# Mutating a minibinder against TssJ

The target is the type VI secretion system lipoprotein TssJ from Acetobacteraceae.

Target sequence: MRRRSLPALAASLAGPVLAPPSCASRPMPTRLALRVSASDDVNPDGAGMPKPIRVRILQLAGIAALSRASFFALDADPAKVLGTDLLASEDVLLGPGQAVTLEQEAKPGTLYLGVVGAFFAIESARWQAWAPVRPGARNAYVARLGTAAAAITKGET

Starting minibinder: SKKIYFEATSIFYALYYAAKKKDNEELVKESKELYSLFMKNYDNEEILIKIYEEFVEMYEKLKK

Backbone model:
Amino acid sequence: MRRRSLPALAASLAGPVLAPPSCASRPMPTRLALRVSASDDVNPDGAGMPKPIRVRILQLAGIAALSRASFFALDADPAKVLGTDLLASEDVLLGPGQAVTLEQEAKPGTLYLGVVGAFFAIESARWQAWAPVRPGARNAYVARLGTAAAAITKGET
Amino acid sequence: SKKIYFEATSIFYALYYAAKKKDNEELVKESKELYSLFMKNYDNEEILIKIYEEFVEMYEKLKK
């Protein structure tokens, strides 16, 4: 008795695939994982005794201003010296043999991570170092404060 | 605390640089000796405050 079946199976389900706008079309946050360590013989004073060092970590849009900066001008007024290259700054204090880990999201536009050591023997020290930041990725670094030199490399934290 | 250490470090470099620019060799030497003493006493806040105040006084005298 029932003649009317539902022939509605021909509804086109091959309509446009609504692929979501891929998550790849949105920028991923840039993450920084930085281990900062001081050697046992870091920052000797005038008597040759290792001492704590102030370390300044810089998030930078560029390195041209940092590369040509005098330490003294930079230390007195980082914003004036670095201008629009300076996106964030933070200080840590490390004693001989100490290390800290810093993990954070980078400010938008960060392309470099700078490290500045306030060495007692500042006129002979290699007081700055920097490394590139890959936007939208997790970036891991080891920054090392030695006797009179700062260094930073990509690496494990 | 660490804040006074950070501020004293910046004042030391300002004083040291200004003394060098003025060819004041005695003040260069005194500033470095005082900063060495500051670094030696980094865990004694009362001493750090006194040394910090001395840095500020030396710097203000140099600006005259």

All structures and binding changes here are computed predictions, not laboratory measurements.

## Round 1: Tyr5Val

The Tyr5Val variant looks, in the prediction, like neither a better nor a worse binder than the starting design. Tyr5 sits in the binder's first helix and rests against Leu93, on a strand of the target. Valine keeps that contact. Elsewhere, the binder's Met39 trades its contact with target Phe120 for one with Pro52.

A small hydrophobic side chain seems to be enough to meet Leu93, so the tyrosine's ring and hydroxyl probably add little. The starting sequence remains the working design, the one on which the next mutation is made.

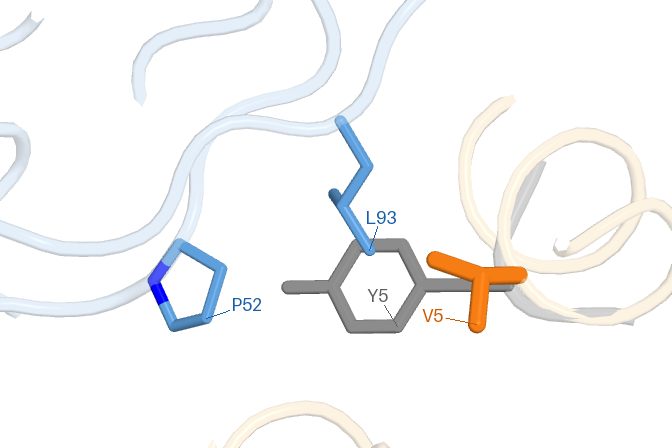
Tyr5Val near target Pro52 and Leu93, with the old side chain in gray, the new one in orange and the target's residues in blue. Only one of the repeated predictions is pictured each time, with dashes for its possible hydrogen bonds; the text goes by what most predictions agree on, which may be fewer bonds.

## Round 2: Met39Glu

For predicted binding to the target, Met39Glu is very harmful. Met39, in the binder's second helix, lies against the target loop residues Asp45, Lys51 and Phe120. With glutamate in its place, the binder cannot be placed reliably on the target, so there are no new contacts to compare.

Methionine offers a flexible, nonpolar chain that suits an aromatic ring and the hydrocarbon part of a lysine. Glutamate could in principle pair with Lys51, but it also brings a negative charge toward Asp45 and is a poor partner for Phe120, and these costs may dominate. Met39 stays.

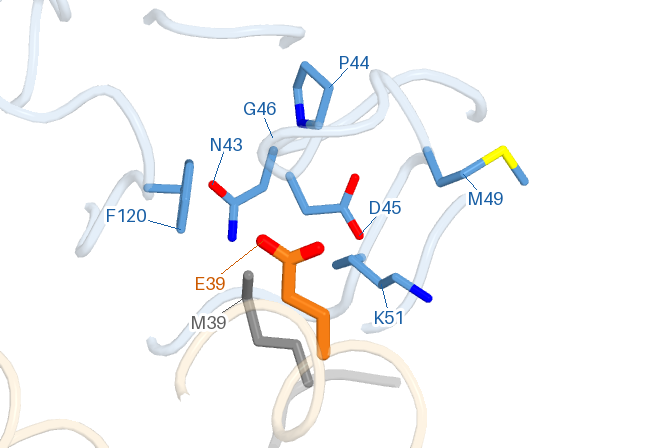
Met39Glu laid onto the earlier design's pose, among target residues that include Asp45, Lys51 and Phe120.

## Round 3: Tyr13Met

With Tyr13Met, predicted binding suffers badly. The ring of Tyr13, in the first helix, nestles among the target's Phe71, Phe72, Ala118 and Ile122, while its hydroxyl hydrogen-bonds to the backbone of Ala118 and Phe119. The methionine variant yields no trustworthy model of the complex.

Methionine is hydrophobic too, so that property alone does not appear to satisfy this pocket. The mutation removes both a flat, rigid ring and its hydrogen bonds, and this round by itself cannot tell which loss matters. The working design is unchanged.

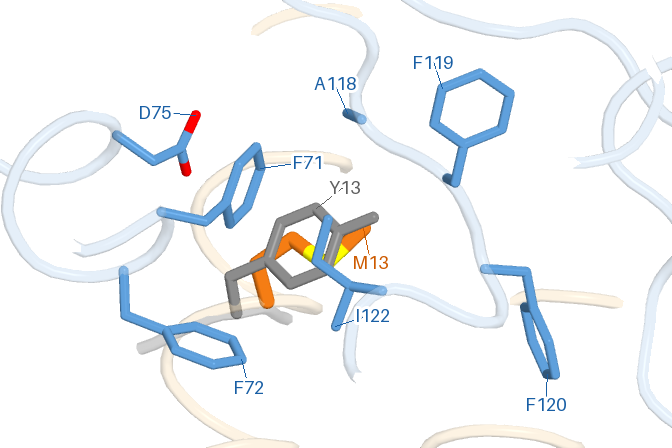
Tyr13Met with surrounding target residues, including Phe71, Phe72, Ala118, Phe119 and Ile122.

## Round 4: Ser10Asp

The Ser10Asp variant is predicted to be a far worse binder than the working design. Ser10, in the first helix, forms hydrogen bonds with two oppositely charged target residues, Arg54 and Asp75. Once it becomes aspartate, the binder's position on the target is uncertain.

A small, neutral hydroxyl can both donate and accept hydrogen bonds, which suits such a spot. Aspartate might attract Arg54, but it takes more room and would likely repel Asp75. The mutation is dropped.

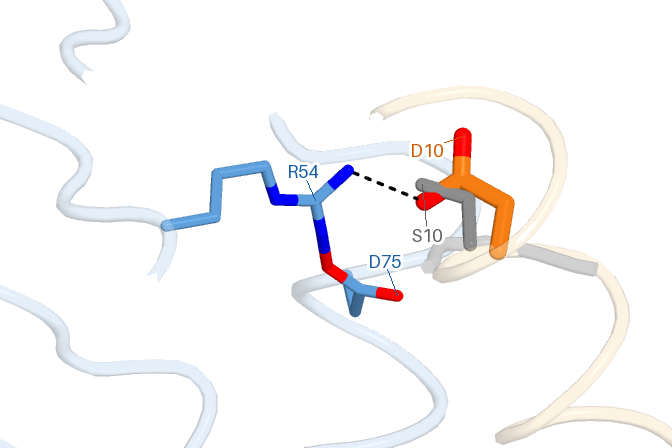
Ser10Asp beside target Arg54 and Asp75.

## Round 5: Met39Ile

For binding to the target, Met39Ile is computed to be highly damaging. Where methionine reaches from the second helix to target Asp45, Lys51 and Phe120, isoleucine leaves the prediction without a dependable bound arrangement.

Isoleucine is nonpolar and about the size of methionine, so charge cannot be the whole explanation at this position. Taken with round 2, the result suggests that the site needs a side chain that is both uncharged and slender. Isoleucine branches close to the backbone and has less reach. Methionine is again retained.

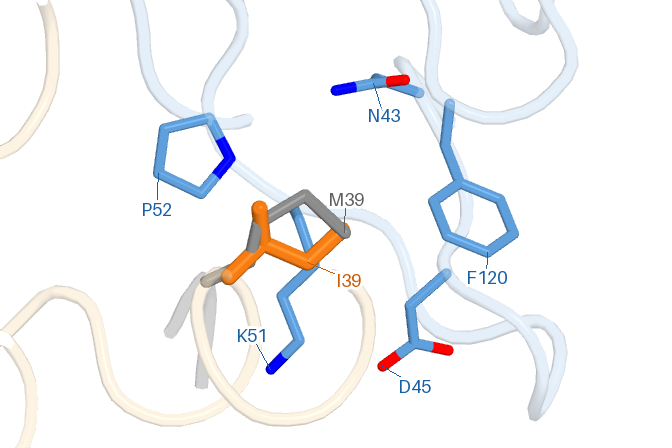
Met39Ile with target Asn43, Asp45, Lys51, Pro52 and Phe120.

## Round 6: Tyr13Phe

With Tyr13Phe, predicted binding improves. Phenylalanine sits against the same target residues as the tyrosine: Phe71, Phe72, Ala118 and Ile122. Having no hydroxyl, it gives up the hydrogen bonds to the backbone of Ala118 and Phe119.

Those bonds appear dispensable, which points to the ring as the important loss in round 3. A hydroxyl must shed water to enter a nonpolar pocket, and the bonds it makes here may not repay that cost. Tyr13Phe becomes part of the working design.

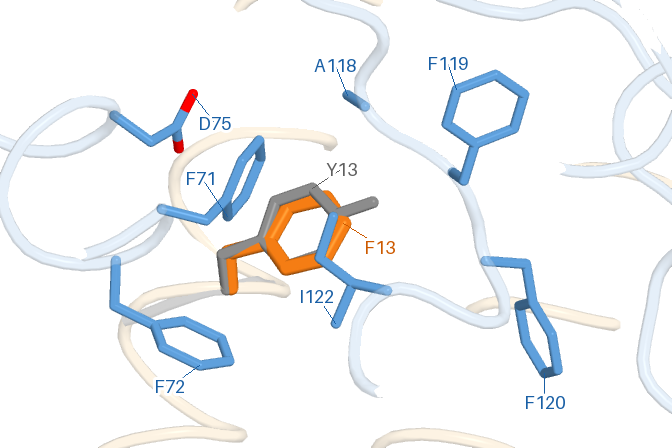
Tyr13Phe among target residues that include Phe71, Phe72, Ala118, Phe119 and Ile122.

## Round 7: Thr9Leu

The Thr9Leu variant looks like a much worse binder than the working design when modelled. Thr9, in the first helix, lies against the target's Arg54. The leucine version has no clearly defined placement on the target.

Arg54 is also met by the binder's Phe6 and Ser10, so space around it is probably limited. A bulkier, wholly nonpolar side chain could crowd the arginine or deprive it of a polar neighbour, though there are no contacts to confirm either idea. Thr9 is kept.

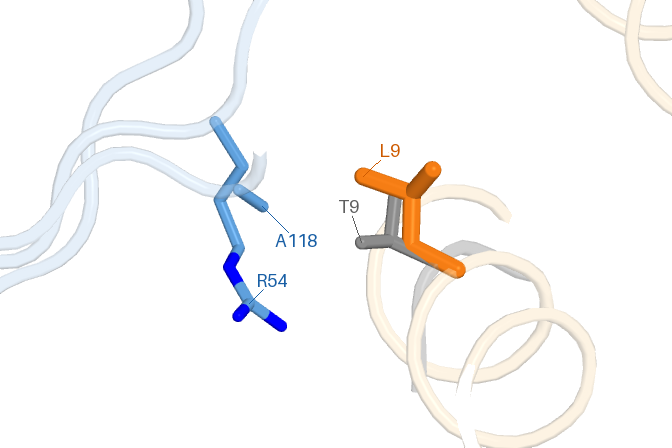
Thr9Leu next to target Arg54 and Ala118.

## Round 8: Tyr16Asp

For modelled binding to the target, Tyr16Asp is severely harmful. Tyr16, further along the first helix, touches target Phe72 and Glu123 and forms a hydrogen bond with the glutamate. No reliable complex emerges with aspartate.

Tyrosine suits this pair of neighbours, offering a ring to the phenylalanine and a hydrogen-bond donor to the carboxylate. Aspartate supplies neither and carries the same charge as Glu123. Any of these differences could contribute, and the working design retains Tyr16.

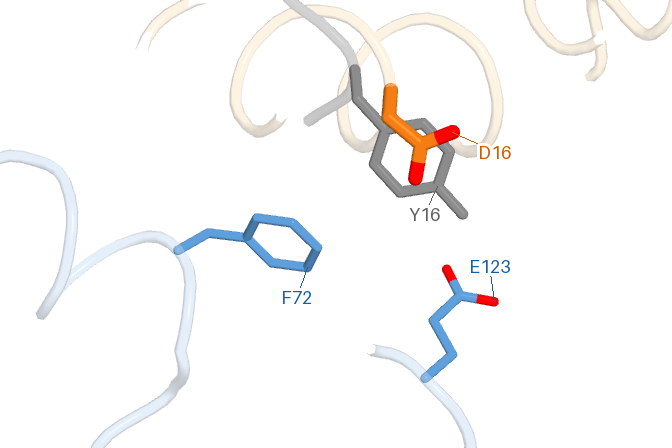
Tyr16Asp with target Phe72 and Glu123.

## Round 9: Lys32Trp

In the case of Lys32Trp, binding is expected to suffer greatly. Lys32, in the second helix, leans on the target's Phe120. Tryptophan does the same, and the binder's Met39 gains a contact with target Pro52.

The contacts do not explain so large a drop. One possibility is that this position beside a target loop favors a flexible, positively charged side chain over a rigid, bulky one. Offering an aromatic partner to a target phenylalanine is no guarantee of a gain. The mutation is set aside.

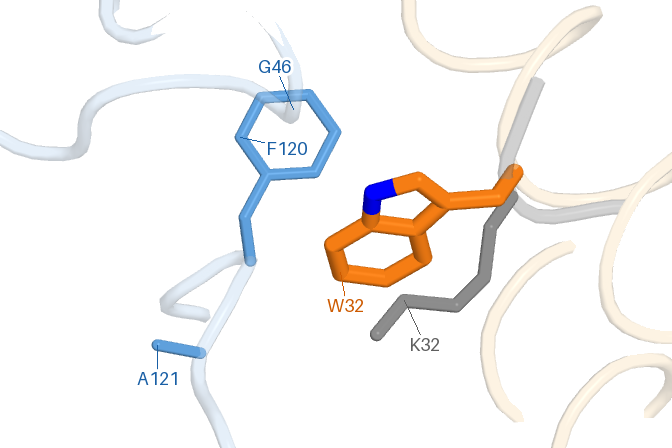
Lys32Trp near target Gly46, Phe120 and Ala121.

## Round 10: Ser36Asp

The Ser36Asp variant comes out of the prediction as a worse binder than the working design. Ser36, in the second helix, only grazes target Asp45 and Phe120. Aspartate presses more closely against both and adds a hydrogen bond to the backbone of target Gly46, but its negative charge ends up near that of Asp45.

Repulsion between the carboxylates plausibly outweighs the extra packing and the new bond. More contact need not help when the charges are mismatched. Ser36 stays.

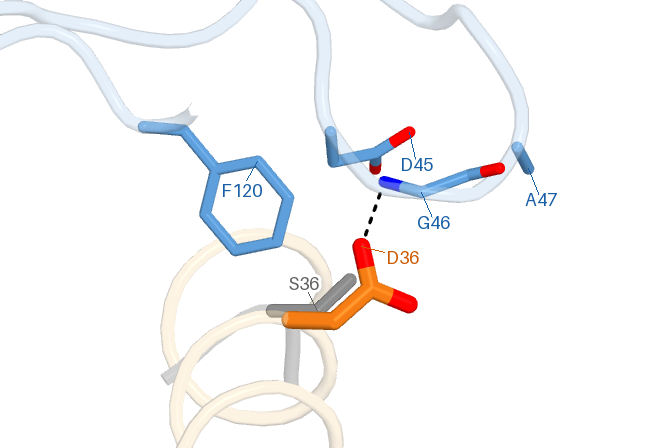
Ser36Asp beside target Asp45, Gly46, Ala47 and Phe120.

## Round 11: Ser10Trp

For binding to the target, Ser10Trp is predicted to be very harmful. In the working design, Ser10 hydrogen-bonds to the target's Arg54, whereas tryptophan merely lies against it. The binder's Phe6 also loses its backbone hydrogen bond to Arg54, and the binder's Thr9 gains a hydrogen bond to that arginine.

The large ring seems to disturb the polar network around Arg54, and the new bond does not make up for it. Both substitutions at position 10 are consistent with a need for a small, neutral hydrogen-bonding group. Serine is retained.

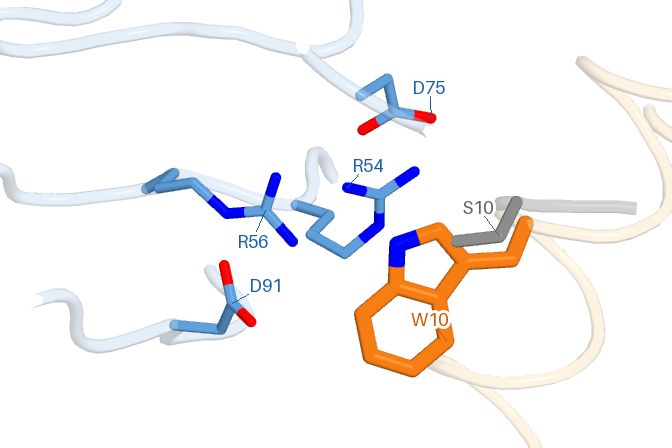
Ser10Trp with target Arg54, Arg56, Asp75 and Asp91.

## Round 12: Phe13Thr

With Phe13Thr, computed binding suffers heavily. Phe13 occupies the pocket lined by target Phe71, Phe72, Ala118 and Ile122. With threonine there, the prediction does not settle on a convincing way for the proteins to meet.

Threonine is short and partly polar, and would probably leave much of the pocket empty. As with methionine, losing the ring goes with a large predicted loss of binding. Phe13 remains in the working design.

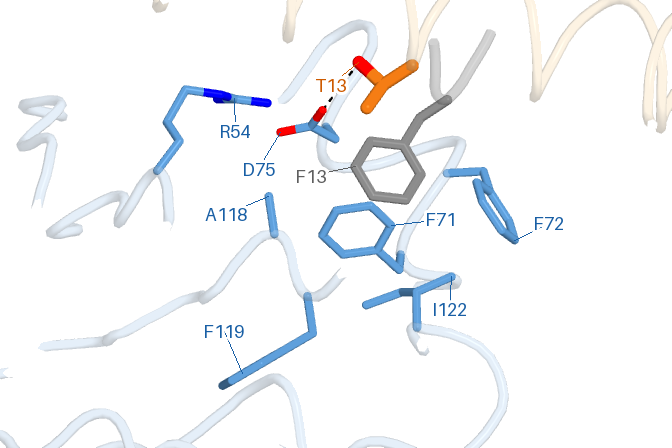
Phe13Thr and nearby target residues, including Phe71, Phe72, Ala118 and Ile122.

## Round 13: Tyr17Asn

The Tyr17Asn variant is predicted to bind about as well as the working design. Tyr17, in the first helix, rests on the target's Phe72, and asparagine still reaches that ring.

Unlike position 13, which also touches Phe72, this position does not seem to require an aromatic side chain. A smaller, polar one apparently provides enough contact. With no clear gain, the mutation is not carried forward.

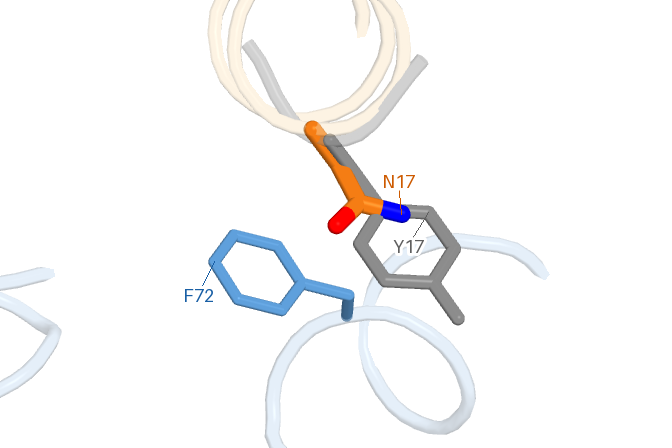
Tyr17Asn beside target Phe72.

## Round 14: Phe13Trp

For predicted binding, Phe13Trp is strongly detrimental. Tryptophan keeps the phenylalanine's contacts with target Phe71, Phe72 and Ile122, loses Ala118, and spreads to Asp75, Phe119 and Phe120. The binder's Lys32 also picks up a hydrogen bond to the backbone of target Phe120.

The wider reach may mean that the double ring is too large to seat as phenylalanine does. Across methionine, threonine, tyrosine and tryptophan, the simplest reading is that the pocket best fits a single ring with no polar group. Phe13 is kept.

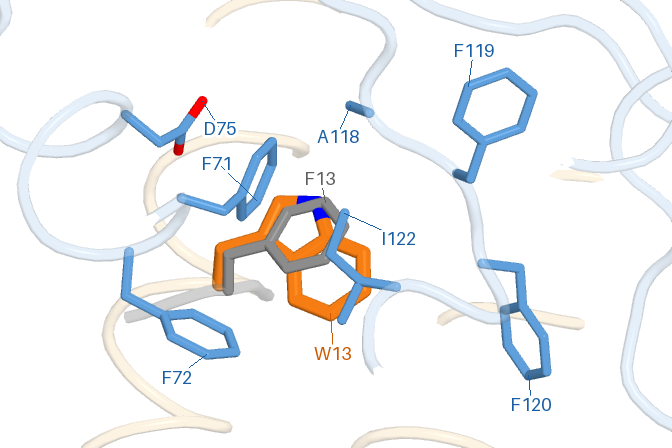
Phe13Trp among target Phe71, Phe72, Asp75, Ala118, Phe119, Phe120 and Ile122.

## Round 15: Lys32Arg

In the case of Lys32Arg, modelled binding improves. Arginine preserves the lysine's packing against target Phe120 and adds a hydrogen bond to that residue's backbone.

Arginine keeps the positive charge and flexible stem that tryptophan lacked in round 9, and its guanidinium group reaches further and readily donates hydrogen bonds to backbone carbonyls. The added bond is a likely source of the gain. Lys32Arg joins Tyr13Phe in the working design.

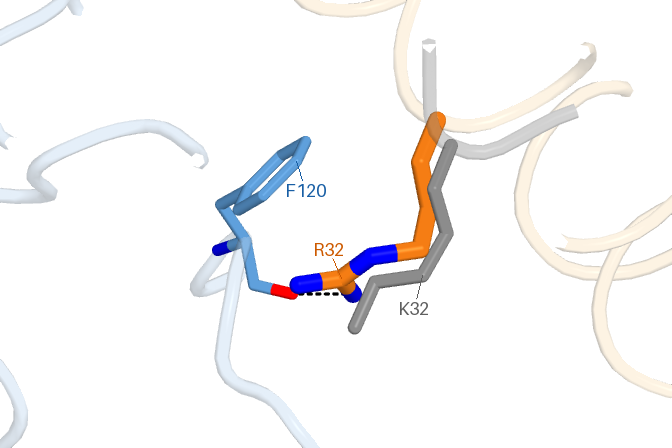
Lys32Arg next to target Phe120.

## Round 16: Tyr42Trp

The Tyr42Trp variant looks, by prediction, like a far better binder than the working design. Tyr42 sits in a binder loop after the second helix and touches only Pro52 of the target. Tryptophan holds that contact and extends to Leu93 and Gly95.

The larger ring appears to cover nonpolar surface that tyrosine does not reach, beside the patch where the binder's Tyr5 and Phe6 meet Leu93. In contrast to position 13, there seems to be room to grow without giving up an existing contact. Tyr42Trp is carried forward.

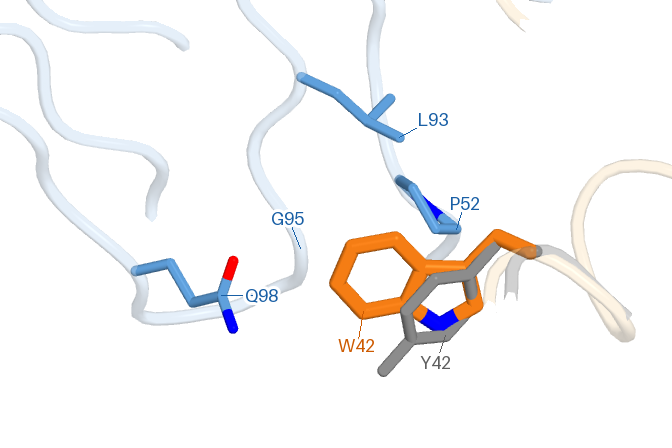
Tyr42Trp with target Pro52, Leu93, Gly95 and Gln98.

## Round 17: Tyr17Gly

For binding to the target, Tyr17Gly is expected to be very harmful. Tyrosine lies against target Phe72, while glycine hardly reaches it. Further away, the binder's Ser10 loses its hydrogen bond to target Asp75, and the binder's Trp42 no longer touches target Gly95.

Since asparagine is tolerated here, the missing ring is unlikely to be the cause by itself. Glycine has no side chain to cover Phe72 and tends to destabilize helices, and the distant losses suggest a shift in how the binder sits. Tyr17 stays.

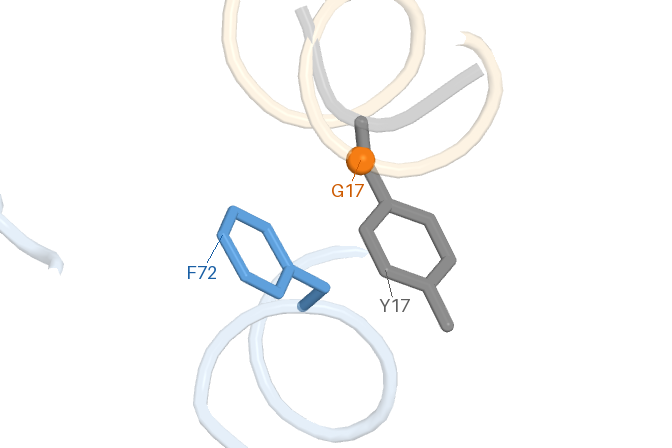
Tyr17Gly near target Phe72.

## The resulting design

The best design overall is Tyr13Phe + Lys32Arg + Tyr42Trp. It is predicted to bind far better than the starting minibinder, and its interface is modelled with confidence.

Final sequence: SKKIYFEATSIFFALYYAAKKKDNEELVKESRELYSLFMKNWDNEEILIKIYEEFVEMYEKLKK

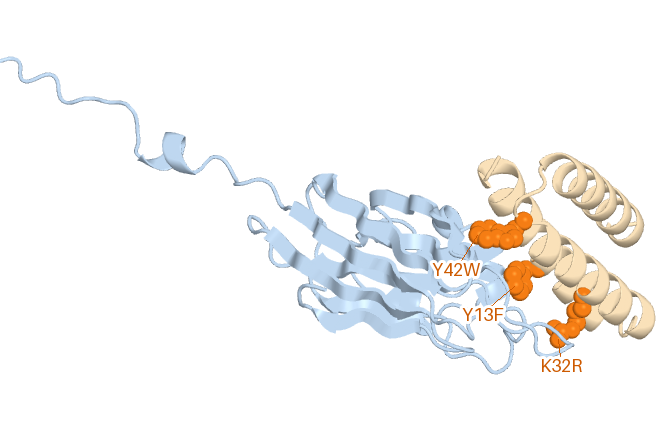
The whole final complex, with the target in pale blue, the binder in pale orange and the side chains of Tyr13Phe + Lys32Arg + Tyr42Trp as orange spheres.

## What TssJ wants from a binder

Along the binder's first helix, the predictions favor phenylalanine at position 13, in the pocket formed by target Phe71, Phe72, Ala118 and Ile122. Around target Arg54 they favor small hydroxyl-bearing side chains, Thr9 and Ser10. Tyr16 supplies a ring for target Phe72 and a hydrogen bond for Glu123. The binder's Phe6, which covers target Arg54 and the strand from Asp91 to Leu93, and its Lys20, which forms a salt bridge with target Glu123, also belong to the interface, but their importance is untested.

On the second helix and the following loop, the preferred side chains are long or broad. Arg32 bonds to the backbone of target Phe120, the unbranched Met39 lies against Lys51 and Phe120, and Trp42, the largest single predicted gain, spans target Pro52, Leu93 and Gly95. Binder positions 5 and 17 are more forgiving, accepting valine and asparagine respectively.

The predictions disfavor acidic residues at binder positions 10, 16, 36 and 39, each of which lies near a target carboxylate (Asp75, Glu123 or Asp45). They also disfavor leucine at 9, tryptophan at 10, 13 or 32, isoleucine at 39, glycine at 17 and loss of the ring at 13. Overall, they favor a side chain matched to its site in size and charge over one that simply touches more of the target.